# Interface mutations in a minibinder against rice glutelin type-A 1

The target is the cupin type-1 domain of glutelin type-A 1 from Oryza sativa subsp. japonica.

Target sequence: QNIDNPNRADTYNPRAGRVTNLNTQNFPILSLVQMSAVKVNLYQNALLSPFWNINAHSVVYITQGRARVQVVNNNGKTVFNGELRRGQLLIIPQHYAVVKKAQREGCAYIAFKTNPNSMVSHIAGKSSIFRALPNDVLANAYRISREEAQ

Starting binder sequence: DDSDYDIELLEEVESGGVTFRAYLRRHKETGELQLEAVTIRGGGINSFIFDVESEADARELAREAKKAAPLFAAFSEMDEQ

All structures and outcomes here are computed predictions, and none comes from an assay.

## 1. R41->G

Binder R41, on strand 3, hydrogen-bonds to target Y61 and sits near the like-charged target R86. In silico, the affinity of R41->G is on par with the baseline, which remains the starting design. Glycine only grazes target G87. Relief of charge repulsion may offset the lost hydrogen bond.

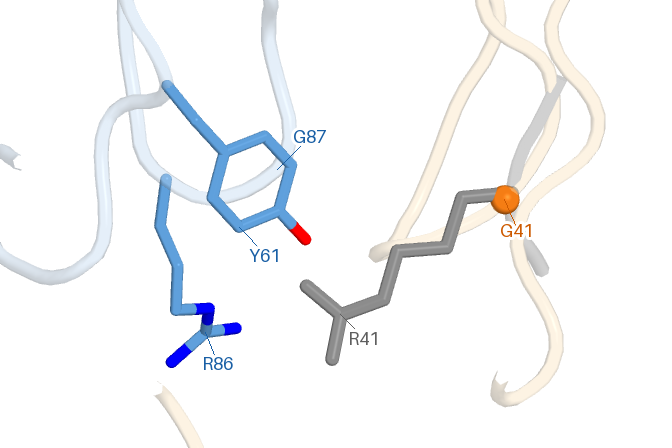
R41->G, with the old side chain in gray, the new residue in orange and target Y61, R86 and G87 in blue. These views use one predicted model apiece and draw its polar contacts as dashes; the discussion ignores those that don't recur across predictions.

## 2. D51->L

Binder D51, on strand 4, makes marginal contact with target K77. Under D51->L, the predicted interface becomes neither stronger nor weaker, and the baseline stands. Leucine rests against target V79 and forms a backbone hydrogen bond with it, but these contacts appear to add little.

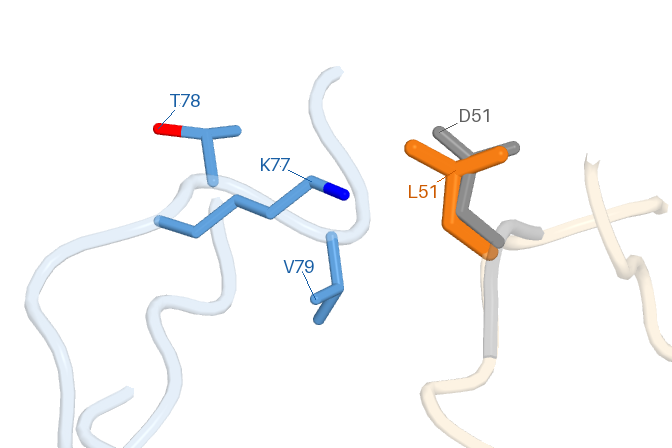
D51->L with target K77, T78 and V79, the old binder superposed on the new pose.

## 3. L61->G

Binder L61, on the helix, lies against target H57, I91 and P93. L61->G is predicted to yield a looser binder and is set aside. The mutant cannot be placed reliably on the target. Glycine removes a hydrophobic side chain and tends to destabilize helices, and either effect could contribute.

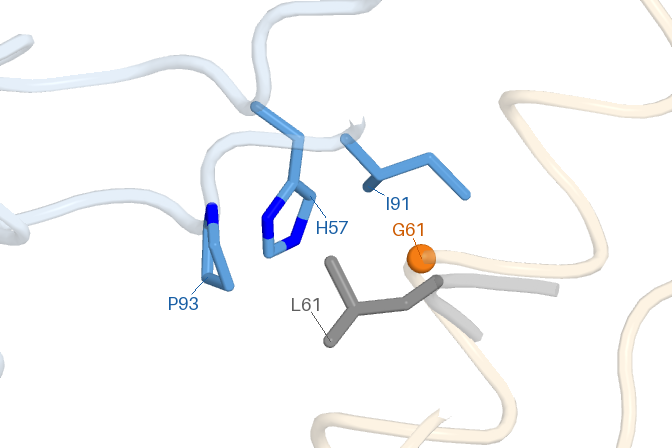
L61->G with target H57, I91 and P93.

## 4. F72->W

Binder F72, on the helix, contacts a hydrophobic patch formed by target V59, Y61, L89, I110 and F112. The computed affinity of F72->W improves greatly, and this mutant becomes the baseline. Tryptophan keeps these partners except I110, while binder S76 gains a hydrogen bond to target Y61 and binder L71 reaches target M35. The ring's own contacts do not explain the gain, which may reflect how the surrounding helix settles.

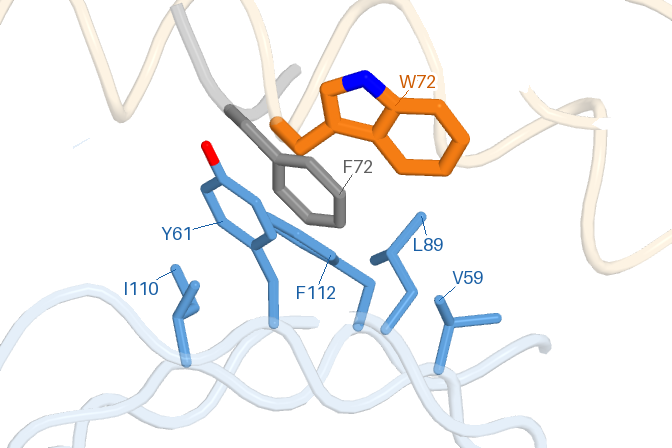
F72->W with target V59, Y61, L89, I110 and F112.

## 5. W72->I

Binder W72 touches target V59, Y61, L89 and F112. Under W72->I, the modelled interface is about as strong as before, so tryptophan stays. Isoleucine retains target Y61 and F112, and binder F20 picks up target L89. A large aromatic ring therefore seems dispensable here.

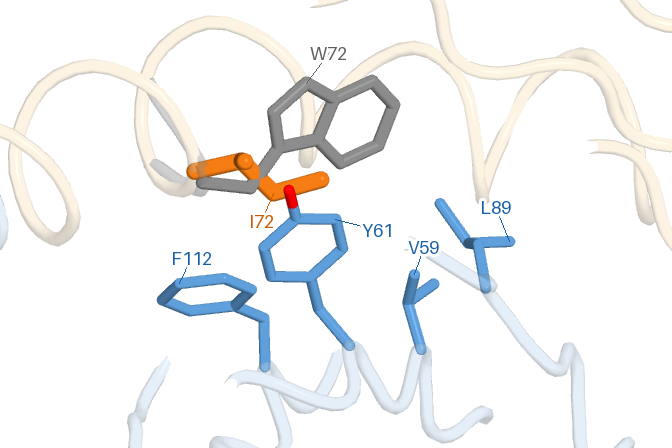
W72->I with target V59, Y61, L89 and F112.

## 6. D51->Y + L61->D

In the baseline, the backbone of binder D51 hydrogen-bonds to target Y96, and binder L61 contacts target H57 and P93. D51->Y + L61->D is expected to yield a far looser binder and is dropped. No reliable binding pose emerges. A charge replacing the hydrophobic L61 is a plausible cause, consistent with mutant 3, although the two mutations are not separated.

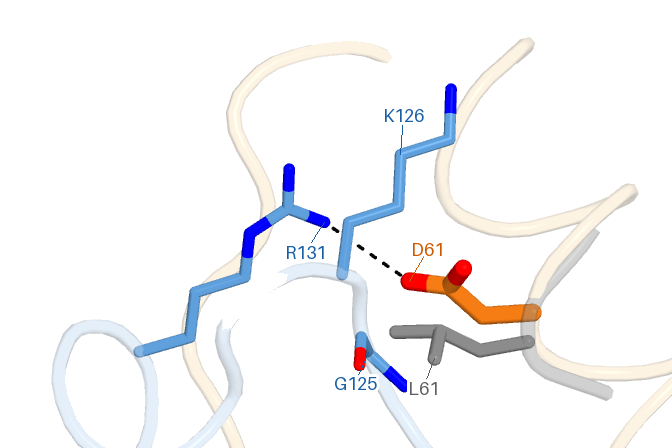
L61->D with target G125, K126 and R131, the old binder superposed on the new pose.

## 7. F50->M + D79->E

Binder F50, on strand 4, has no persistent target contact in the baseline, and binder D79, late in the helix, only brushes target K39 and T63. In silico, F50->M + D79->E greatly improves affinity, and both mutations enter the baseline.

Methionine fits against target V79 and P93, and glutamate forms a salt bridge with target K39. The flexible methionine may follow this nonpolar surface better than a rigid ring, while the longer acid may reach the lysine more easily. Neither mutation can be credited alone.

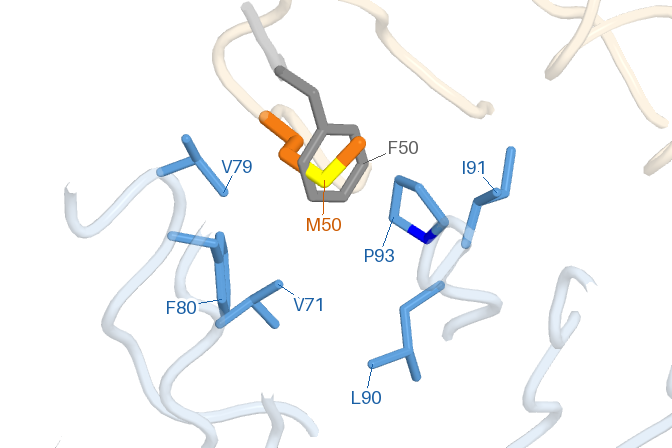
F50->M with target V71, V79, F80, L90, I91 and P93.

## 8. E64->I + A65->G

On the binder helix, E64 lies against target H57 and A65 against target I91. Under E64->I + A65->G, predicted interface strength is essentially unchanged, and the baseline is kept. Isoleucine contacts target H57 and T114, whereas glycine only skims target V59 and I91. Added packing at one position may balance a loss at the other.

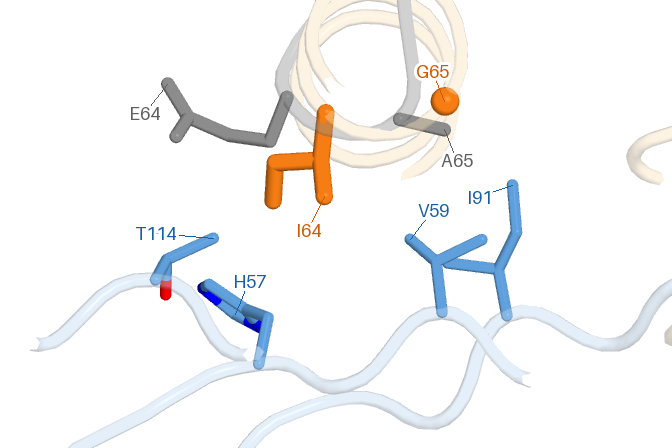
E64->I + A65->G with target H57, V59, I91 and T114.

## 9. F20->V + A68->F

Binder F20, on strand 2, touches target L89, and binder A68, on the helix, touches target V59 and F112. F20->V + A68->F yields a looser binder in the prediction and is not kept. Valine has no lasting target contact, while phenylalanine adds target M35 and T114 to alanine's partners. Binder T39 and R41 lose hydrogen bonds to the target. Lost packing at position 20, crowding at position 68, or both could be responsible.

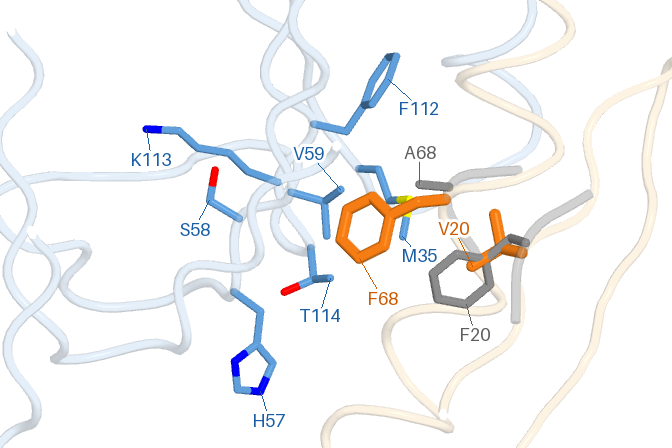
F20->V + A68->F with target M35, H57, V59, F112 and T114 among the residues drawn.

## 10. A74->L

Binder A74, on the helix, sits against target F27 and I29. The computed affinity of A74->L declines relative to the baseline, so alanine stays. Despite its size, leucine loses target F27 and scarcely reaches I29, and binder E64 and A68 also lose contacts. The larger side chain probably disturbs the seating of the helix.

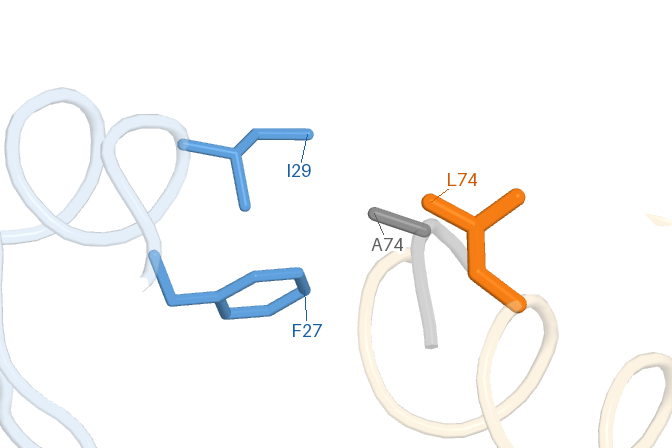
A74->L with target F27 and I29.

## 11. I49->W + A68->I

Binder I49, on strand 4, grazes target F80, while binder A68 rests on target V59 and F112. Under I49->W + A68->I, the modelled interface becomes much weaker, and the pair is discarded. Tryptophan likewise only grazes target F80. Isoleucine adds target M35, but binder F20, T39 and N46 lose contacts. Together with mutant 9, this suggests limited room at position 68, though neither mutant isolates that position.

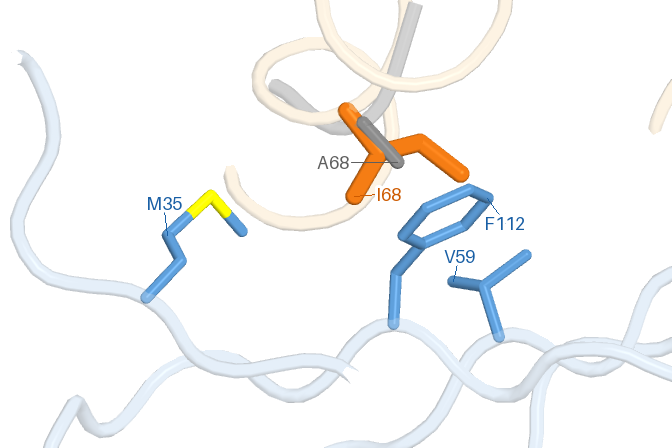
A68->I with target M35, V59 and F112.

## 12. E60->S + A74->Y

On the binder helix, E60 hydrogen-bonds to target H57, and A74 contacts target F27 and I29. E60->S + A74->Y is predicted to yield a looser binder, leaving the baseline in place. Serine makes no consistent target contact, and tyrosine keeps only target F27. Bulk at position 74 is a likely factor, as in mutant 10, but the lost hydrogen bond may also matter.

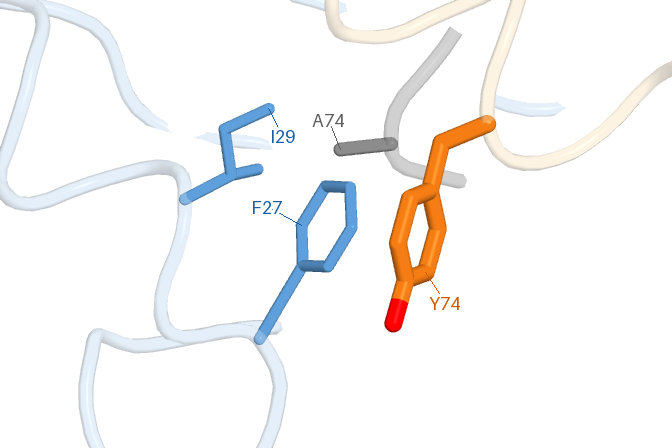
A74->Y with target F27 and I29.

## 13. W72->I

With M50 and E79 now in the binder, W72 contacts target L89 and F112. In silico, the affinity of W72->I improves over the baseline, and the mutation is carried forward. Isoleucine lies against target Y61 and F112, while binder F48, M50 and F75 gain contacts with target L89, I91 and L22, respectively. The same mutation is neutral in mutant 5, so the smaller side chain may help other residues settle in a way that depends on the surrounding sequence.

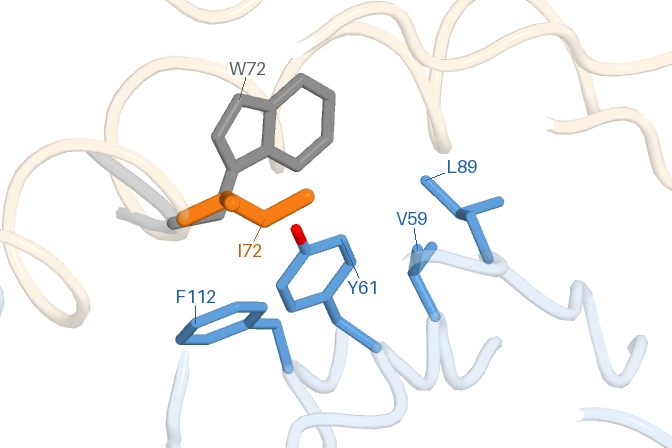
W72->I with target V59, Y61, L89 and F112.

## 14. F48->W

Binder F48, on strand 4, nestles among target F80, L89, L90 and I91. Under F48->W, the predicted interface becomes weaker, and phenylalanine is retained. Tryptophan keeps target F80 but trades the other partners for E83, L84 and Q88. The larger ring probably fits the hydrophobic site poorly and shifts toward a more polar surface.

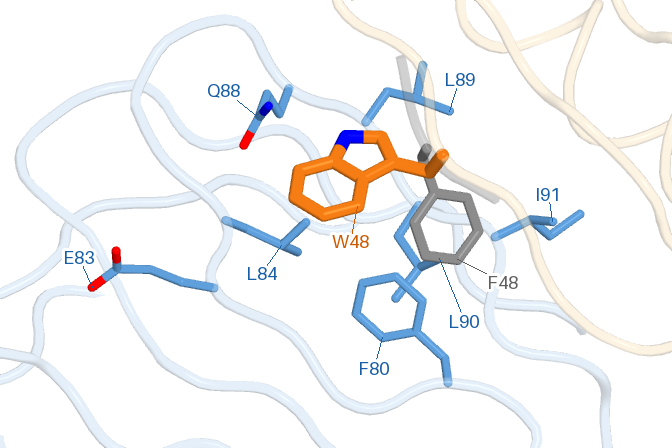
F48->W with target F80, E83, L84, Q88, L89, L90 and I91.

## 15. F48->Y

Binder F48 again starts against target F80, L89, L90 and I91. F48->Y is expected to yield a slightly looser binder and is not adopted. Tyrosine preserves these contacts and hydrogen-bonds to the backbone of target I91, but binder M50 loses its contact with that residue. The new bond may not quite repay the cost of burying a hydroxyl group.

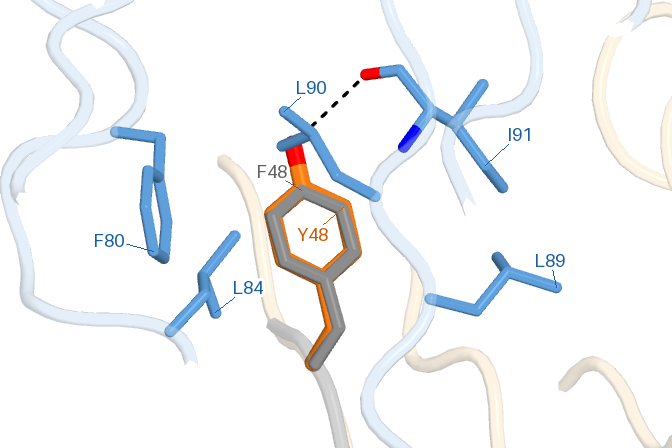
F48->Y with target F80, L84, L89, L90 and I91.

## 16. M78->Q

Binder M78, near the end of the helix, leans on target F27. The computed affinity of M78->Q is on par with the baseline, so methionine stays. Glutamine contacts target Q1 and hydrogen-bonds to it and to the backbone of target N26. These polar contacts apparently compensate for the lost hydrophobic one.

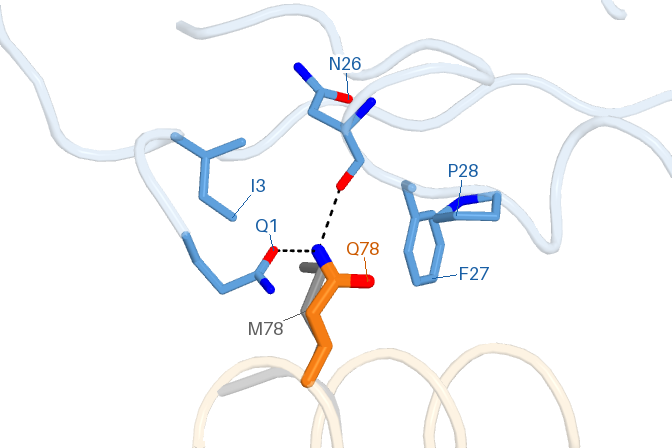
M78->Q with target Q1, I3, N26, F27 and P28.

## What the predictions favor

The best design is mutant 13. It differs from the start by F50->M + F72->I + D79->E and is predicted to bind far more tightly, with a confidently modelled interface.

Final binder sequence: DDSDYDIELLEEVESGGVTFRAYLRRHKETGELQLEAVTIRGGGINSFIMDVESEADARELAREAKKAAPLIAAFSEMEEQ

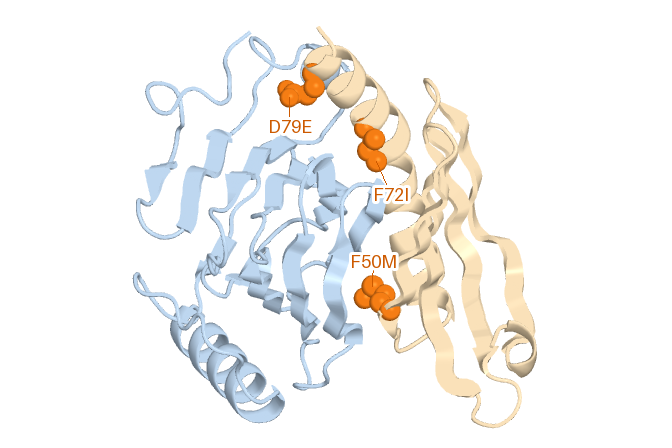
The final complex, with the target in pale blue, the binder in pale orange and side chains that differ from the start as orange spheres.

The predictions favor a binder that covers the target's hydrophobic strands with a strand and a helix. On binder strand 4, position 48 prefers phenylalanine against target F80 and L89 to I91, with tyrosine slightly behind and tryptophan plainly so. A flexible, nonpolar M50 against target V79, I91 and P93 is favored jointly with an acidic E79 on the helix, which pairs with target K39.

Along the binder helix, the predictions favor a hydrophobic L61 against target H57 and P93, and isoleucine at position 72 against target Y61 and F112 once M50 and E79 are present. Alanine suits position 74 and probably position 68. Binder L71 and F75 add broad hydrophobic contact but are not varied, while positions 41, 51, 64, 65 and 78 each tolerate a substitution.

The changes to avoid in the binder are glycine, and probably charge, at position 61, and added bulk at positions 48, 74 and probably 68. At these close-fitting sites, neither a larger side chain nor an extra contact ensures tighter predicted binding.